# Mutating a minibinder against a Fis family transcriptional regulator

Our target was a Fis family transcriptional regulator from Burkholderia sp. 8Y.

Target sequence: MLLPLPIETASKMSLAIHIALAACRREGSGTAYQFNELLRVLYMTLFLQENGFGALPLELYARAEKNLNGCLSRGKQGDHWFIDAETAAVLEQVLRLHDEQLRRITNRDLTAARERLEGFIKSARVSPLPDEVRLAVLEVQANSRPS

Starting minibinder: SPELIKQLYDYIGDLKEEYEEEMEYLEEEMEEDGGDDPEIEELIEMYKEGFESEIKFVREMIDELKQ

In silico complex, binder last:
């Protein structure tokens, strides 16, 4: 397939993702399901970028991943499935790029990225991001923490 | 906006169809595992809770837009 996604298909995908974030921004409305959807979109956006669609810094993806995993950890411990304002701001940058990707990619591009995501999910890897990028984000956040 | 409200109603319909397909898939996988797989049961519960919560949230969004 060399044609762009149909506009209706792209719009439905975009709406679903933004609803997931909105639900997690109201206390009591989010669930593990929306968090999994947001993680999937984070990695889909990364994979599409690696295929030539966008240029966000890898450090931004690593921050989003770390922050989402923190929110997910709290949800698993019995807290609300809630996304704080700082994490939402990072995710909104990723979602803006993802919306641009949905307007430009073909079904072939989308399928290739989905296959990469499935391969990652089945693997023993904890992240598709390079370890050095992930470690750099941890060091920056540790130095920025009020003590 | 009447256009956004229509999109949200269509989204609810699409979500119900996707949920039914996903539940059918998970039930088939559980049968292949002998009908008693705790990990698949947890996934089923997670998807059901997520589906019900999202339907409720989207209906609340619709109600807010109608005000």
């Amino acid at each position: 397939m060399l044609l762009p996604l149909p506009i209706e298909t792209a719009s439905k995908m975009s709406l679903a993702i933004h609803i997931a974030l909105a639900a997690c921004r109201r206390e009591g409305s989010g669930t593990a399901y929306q968090f999994n959807e947001l993680l999937r979109v984070l990695y889909m956006t990364l994979f599409l970028q690696e295929n030539g669609f966008g240029a966000l810094p890898l450090e931004l993806y690593a921050r989003a991943e770390k922050n989402l995993n923190g929110c997910l950890s709290r949800g698993k411990q019995g807290d609300h499935w809630f996304i704080d304002a700082e994490t939402a701001a990072v995710l909104e940058q990723v979602l803006r790029l993802h919306d641009e990707q949905l307007r430009r990619i073909t079904n072939r591009d989308l399928t290739a990225a989905r296959e990469r995501l499935e391969g990652f999910i089945k693997s023993a890897r904890v992240s598709p991001l390079p370890d050095e990028v992930r470690l750099a984000v941890l060091e920056v956040q540790a130095n920025s923490r009020p003590s | 906006s009447p256009e956004l409200i229509k999109q949200l109603y269509d989204y609810i319909g699409d979500l119900k169809e996707e949920y039914e397909e996903e539940m059918e898939y998970l039930e088939e996988e559980m049968e292949e595992d002998g009908g008693d797989d705790p990990e698949i049961e947890e996934l089923i519960e997670m998807y059901k809770e997520g589906f019900e919560s999202e339907i409720k949230f989207v209906r609340e969004m619709i109600d807010e837009l109608k005000q």

All the structures and binding effects we will discuss came from a prediction model, and none was measured in a laboratory.

## The binder's second helix

The first mutant carried Phe57→Met, in the binder's second helix, and its predicted binding was weaker. The phenylalanine ring had rested against the target's Ile19, Ala22, Ala23, Arg26 and Ser29. Methionine is also nonpolar, but its flexible chain may have settled there less readily. This complex could not be modelled reliably, so we can only guess. The starting design remained the parent sequence, on which the next mutant was built.

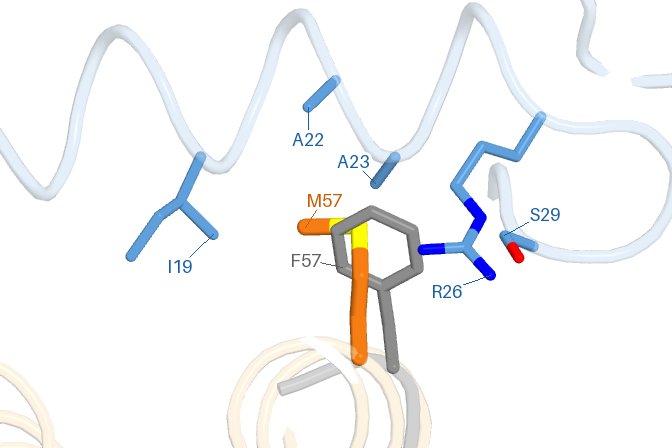
Phe57→Met, with the old side chain in gray, the new one in orange, and target residues Ile19, Ala22, Ala23, Arg26 and Ser29 in blue. Each close-up shows one of several predicted models, with close polar atoms joined by dashes; the text goes by what most predictions agree on, which may be fewer bonds.

Next came Ser53→Asp with Glu64→Val, on the same helix, and predicted binding was far weaker. Ser53 had hydrogen-bonded to the backbone of Ser29 in a target loop, while Glu64 had formed a salt bridge with the target's Arg26. Aspartate lacks serine's hydroxyl and valine has no charge, so either mutation could have hurt. No trustworthy arrangement of the complex emerged.

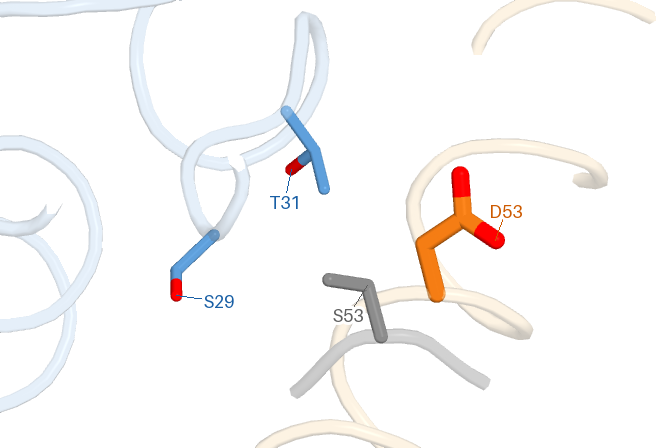
Ser53→Asp beside target residues Ser29 and Thr31.

Two charge reversals on that helix, Glu49→Arg and Glu54→Lys, left predicted binding about the same. Glu49 had only grazed the target's Thr31, whereas arginine made a salt bridge with its Asp79. Glu54 had touched the target's Ile19 and hydrogen-bonded to its Gln34; lysine lay against Tyr33 and Gln34 and paired with Glu37. The binder's Leu8 also lost the target's Leu15. Perhaps gains and losses cancelled, and neither mutation was kept.

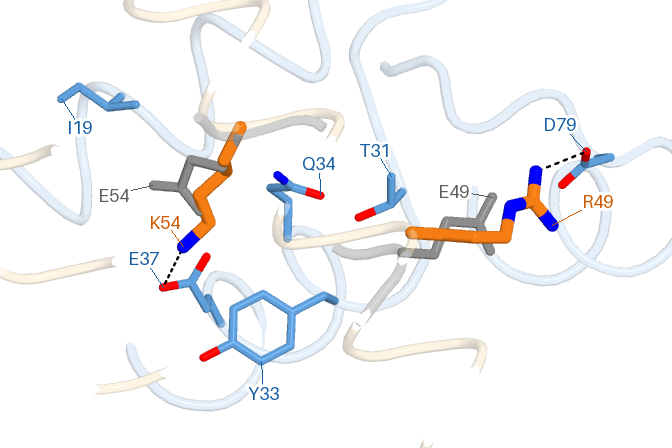
Glu54→Lys and Glu49→Arg among target residues Ile19, Thr31, Tyr33, Gln34, Glu37 and Asp79.

With Phe57→Leu and Glu64→Asp, the model predicted weaker binding. Leucine still met the target's Ala22, Ala23 and Arg26, but no longer Ile19 or Ser29. Aspartate, one carbon shorter than glutamate, lost the salt bridge to Arg26. Notice that keeping the charge did not preserve the contact, although we cannot divide the blame between the two mutations.

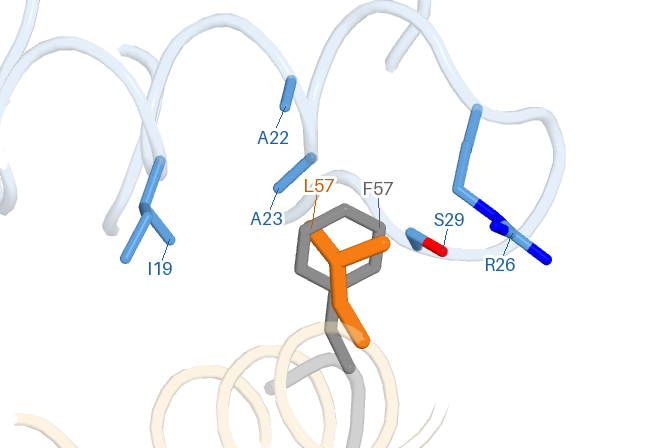
Phe57→Leu against target residues Ile19, Ala22, Ala23, Arg26 and Ser29.

## The target helix around Leu15 and Ile19

Tyr11→Phe, in the binder's first helix, arrived with Phe57→Ile, and predicted binding was essentially unchanged. Phe11 kept tyrosine's contacts with the target's Ala16 and Ile19 and added Leu15. Ile57 held on to the target's Ala23, Arg26 and Ser29 but let go of Ile19 and Ala22. The effects may have offset each other, or both may have been small. The parent sequence stayed as it was.

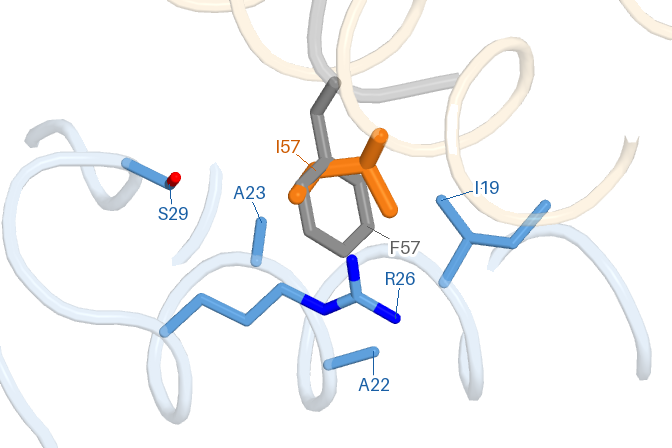
Phe57→Ile with target residues Ile19, Ala22, Ala23, Arg26 and Ser29.

Tyr11→Phe then appeared with Gln7→Glu, also in the first helix, and predicted binding was stronger. Position 7 only brushed the target's Leu15, before and after. Phe11 again covered the target's Leu15, Ala16 and Ile19, while the binder's Leu8 lost contact with Leu15. A ring without a hydroxyl plausibly suited this nonpolar patch, but neither mutation was tested alone. Both entered the parent sequence.

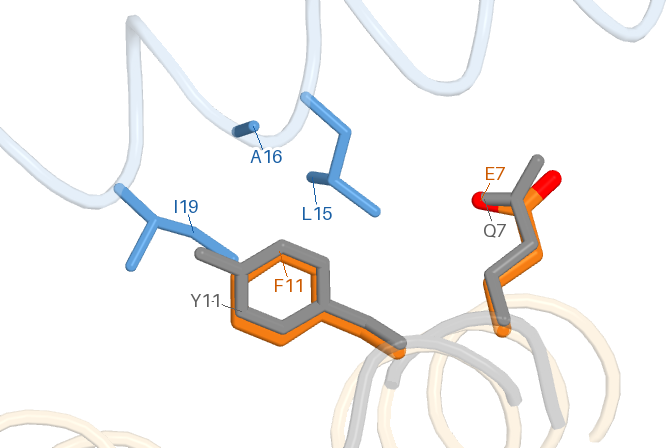
Tyr11→Phe and Gln7→Glu near target residues Leu15, Ala16 and Ile19.

## In and around the central interface

Back on the second helix, Ser53→Thr weakened predicted binding. Serine's hydrogen bond to the backbone of the target's Ser29 gave way to simple contact with Ser29 and Thr31. Elsewhere, the binder's Phe57 picked up the target's Ser29, and its Met46 lost the target's Tyr33. Threonine still has a hydroxyl, so its extra methyl group may have spoiled the hydrogen-bonding geometry.

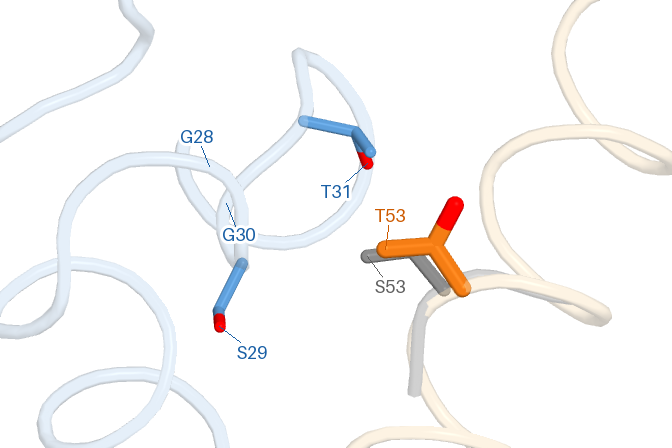
Ser53→Thr beside target residues Gly28, Ser29, Gly30 and Thr31.

Glu18→Asp, in the first helix, made no appreciable difference to predicted binding. Neither side chain had a lasting contact with the target, and the charge was the same, so there was presumably little to disturb. The parent sequence kept its glutamate.

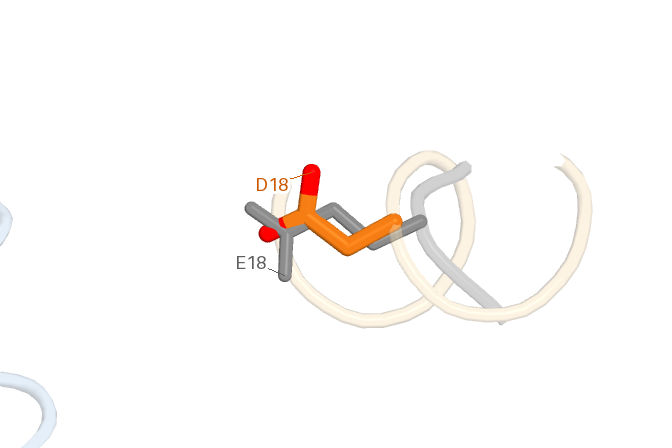
Glu18→Asp, with no target residue near enough to be drawn.

What about Phe57→Gln? Predicted binding was far weaker. Glutamine still reached the target's Ile19, Ala22 and Ala23, but not Arg26. The binder's Glu54 lost its hydrogen bond to the target's Gln34, and Glu49 left the target's Thr31, although Leu8 regained the target's Leu15. A likely cost was placing a polar amide against nonpolar side chains that offered it no hydrogen bonds.

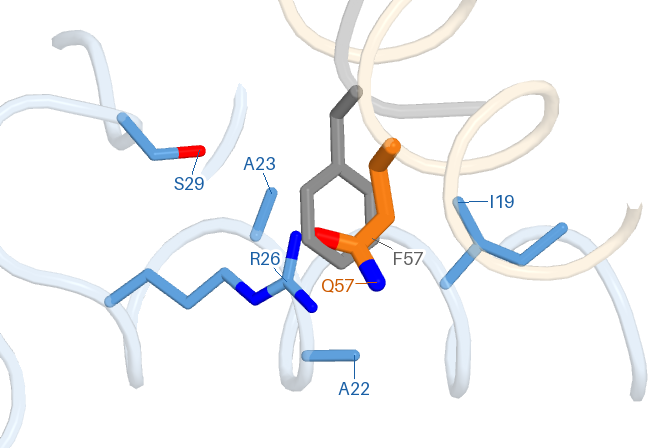
Phe57→Gln facing target residues Ile19, Ala22, Ala23, Arg26 and Ser29.

One helical turn away, Glu54→Arg gave much weaker predicted binding. Arginine leaned on the target's Tyr33, giving up both the Ile19 contact and the Gln34 hydrogen bond. The effects spread: the binder's Phe11, Met46 and Glu49 lost contacts, while its Phe57 and Met61 gained others. Recall that lysine here had been tolerated alongside Arg49, so positive charge alone seems an incomplete explanation. Unlike lysine, arginine formed no salt bridge with the target's Glu37.

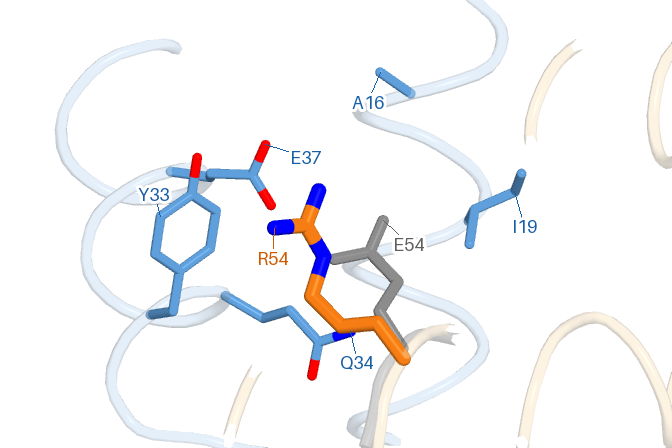
Glu54→Arg among target residues Ala16, Ile19, Tyr33, Gln34 and Glu37.

The mutant with Met46→Glu, earlier in the second helix, was predicted to bind more weakly. Methionine had lain across the target's Ala32 and Tyr33, whereas glutamate found no stable partner. The binder's Glu49 also lost the target's Thr31, and the backbone of its Gly50 stopped hydrogen-bonding to the target's Gln34. A carboxylate probably preferred water to that largely nonpolar surface.

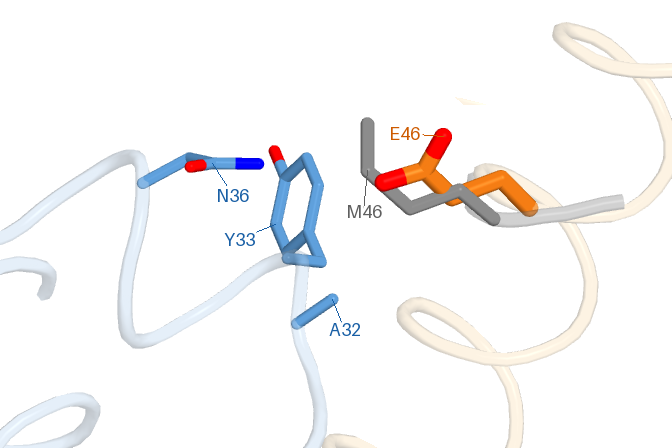
Met46→Glu beside target residues Ala32, Tyr33 and Asn36.

## From the target's Leu15 to its Arg26

Near the binder's amino terminus, Leu4→Phe strengthened predicted binding. Leucine had made no consistent contact with the target, but the larger ring reached its Leu15. Here we had a single mutation and a simple reading: it probably buried more nonpolar surface. Phe4 joined the parent sequence.

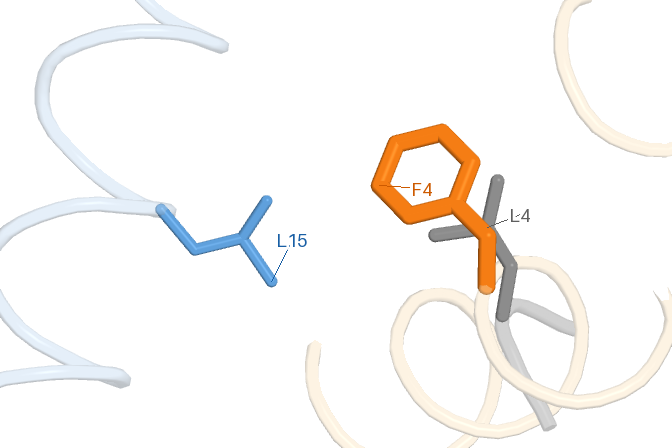
Leu4→Phe next to target residue Leu15.

Then came Phe57→Val, for which predicted binding was stronger. In this parent sequence the ring had touched the target's Ala22, Ala23 and Arg26, and valine kept only Ala23 and Arg26, so the contacts did not explain the gain. A compact, branched, nonpolar side chain may simply have fitted more comfortably, which would agree with the apparent tolerance of isoleucine. Val57 was carried forward.

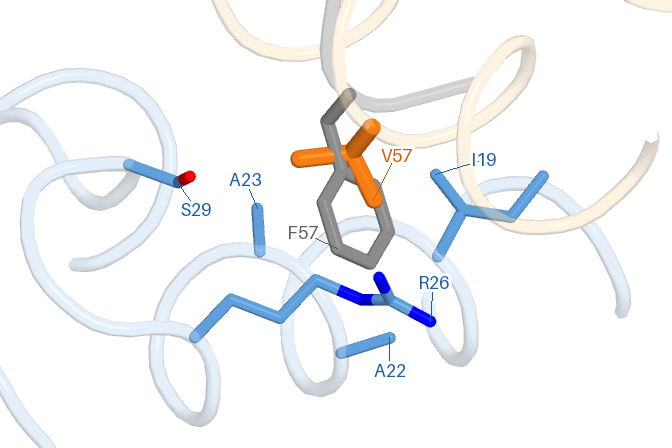
Phe57→Val with target residues Ile19, Ala22, Ala23, Arg26 and Ser29.

Near the end of the second helix, Glu64→Pro made predicted binding far weaker. The salt bridge to the target's Arg26 disappeared, as did the contact between the binder's Phe4 and the target's Leu15. Proline has neither a charge nor the backbone hydrogen that a helix normally uses, so it may have distorted the binder as well as removing an ion pair.

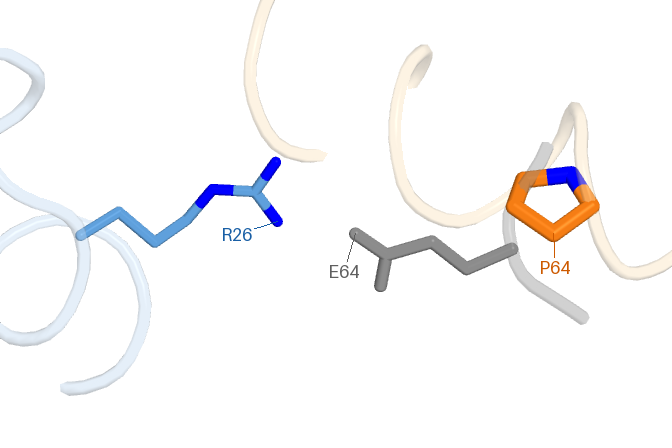
Glu64→Pro next to target residue Arg26.

## The periphery and the two contact helices

Predicted binding held roughly level with Glu31→Asp, at the far end of the first helix. Neither acid engaged the target in any sustained way. As at position 18, a conservative mutation outside the interface seemed to matter little, and it was not adopted.

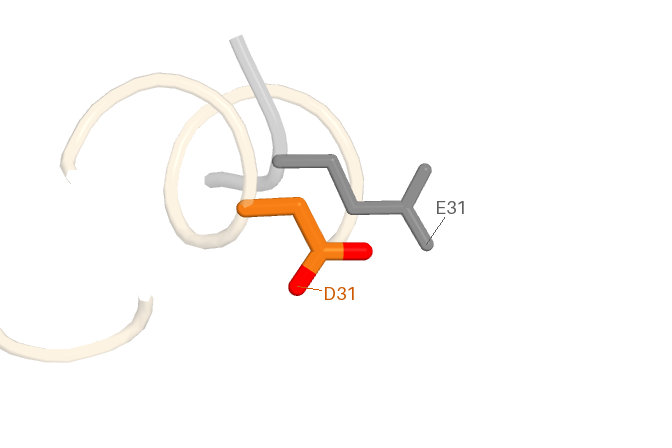
Glu31→Asp, with no target residue close enough to appear.

Returning to the second helix, Met46→Arg led to weaker predicted binding. Where methionine had sat against the target's Ala32 and Tyr33, arginine merely skimmed them. We had now seen charges of both signs do poorly here, which suggested that methionine's nonpolar character was what counted.

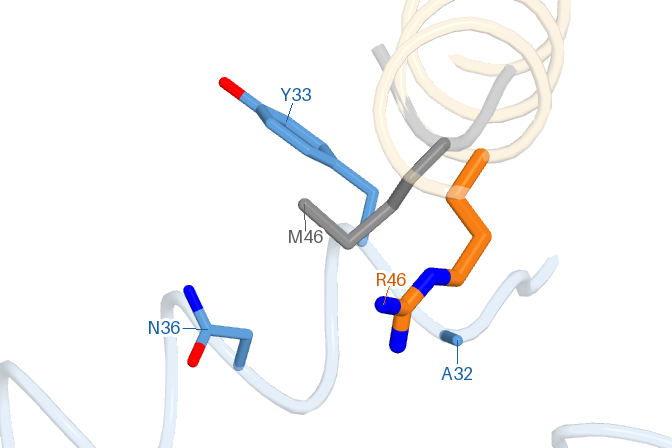
Met46→Arg beside target residues Ala32, Tyr33 and Asn36.

For Ser53→Lys with Met61→Tyr, both on that helix, predicted binding was much weaker. Ser53 had supplied the hydrogen bond to the backbone of the target's Ser29, while Met61 had made only glancing contact with the target's Arg26. The model could not place this mutant with any certainty. Crowding of the target loop by lysine would fit what we saw with threonine, but tyrosine may have contributed too.

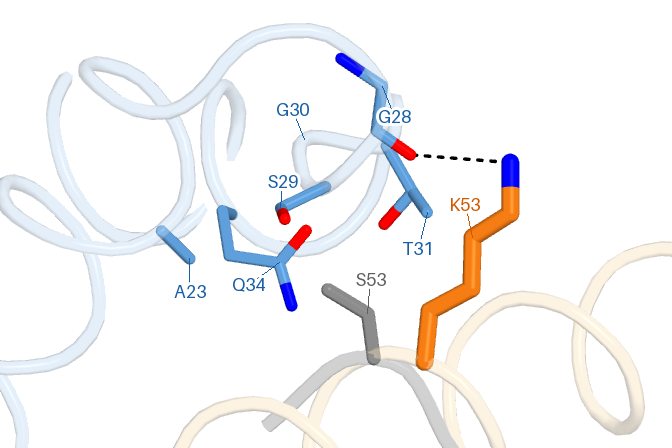
Ser53→Lys among target residues Ala23, Gly28, Ser29, Gly30, Thr31 and Gln34.

Phe4→Leu and Phe11→Tyr restored two starting residues in the first helix, and predicted binding became weaker. Leu4 fell out of contact with the target's Leu15, whereas Tyr11 covered the target's Leu15, Ala16 and Ile19 just as phenylalanine had. The binder's Glu54 also lost its hydrogen bond to the target's Gln34. The earlier single mutation pointed to position 4 as a contributor, leaving the role of position 11 unresolved. Neither reversion was kept.

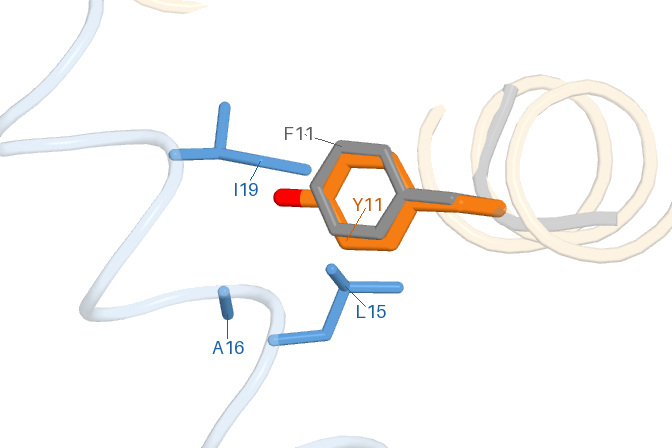
Phe11→Tyr against target residues Leu15, Ala16 and Ile19.

## The whole interface

The best design overall was the parent sequence carrying Leu4→Phe, Gln7→Glu, Tyr11→Phe and Phe57→Val. Its predicted binding was far stronger than that of the starting design, and its interface was modelled with confidence.

Final sequence: SPEFIKELYDFIGDLKEEYEEEMEYLEEEMEEDGGDDPEIEELIEMYKEGFESEIKVVREMIDELKQ

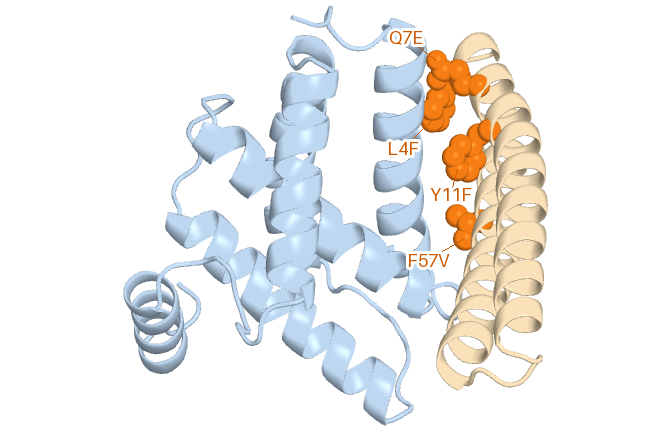
The final complex, with the target in pale blue, the binder in pale orange and the side chains that differ from the start as orange spheres.

So what did this target want from a binder? The predictions favored nonpolar cover for its Leu15, Ala16 and Ile19, supplied by the binder's Phe4, Phe11 and Val58, with the clearest evidence for Phe4. Against the target's Ala23 and Arg26 they favored a compact valine at position 57, and against its Ala32 and Tyr33, methionine at position 46.

They also favored keeping well-placed polar groups: the small Ser53 at the backbone of the target's Ser29, Glu54 and the Gly50 backbone at the target's Gln34, and the long acidic Glu64 at the target's Arg26. In the final model, the binder's Glu60 also paired with Arg26, its Asp14 paired with the target's Lys12, and its Tyr47 rested on the target's Tyr33, though none of these was varied.

The choices to avoid, by these predictions, were a charge at binder position 46, a larger residue at 53, arginine at 54, glutamine or methionine at 57, and proline at 64.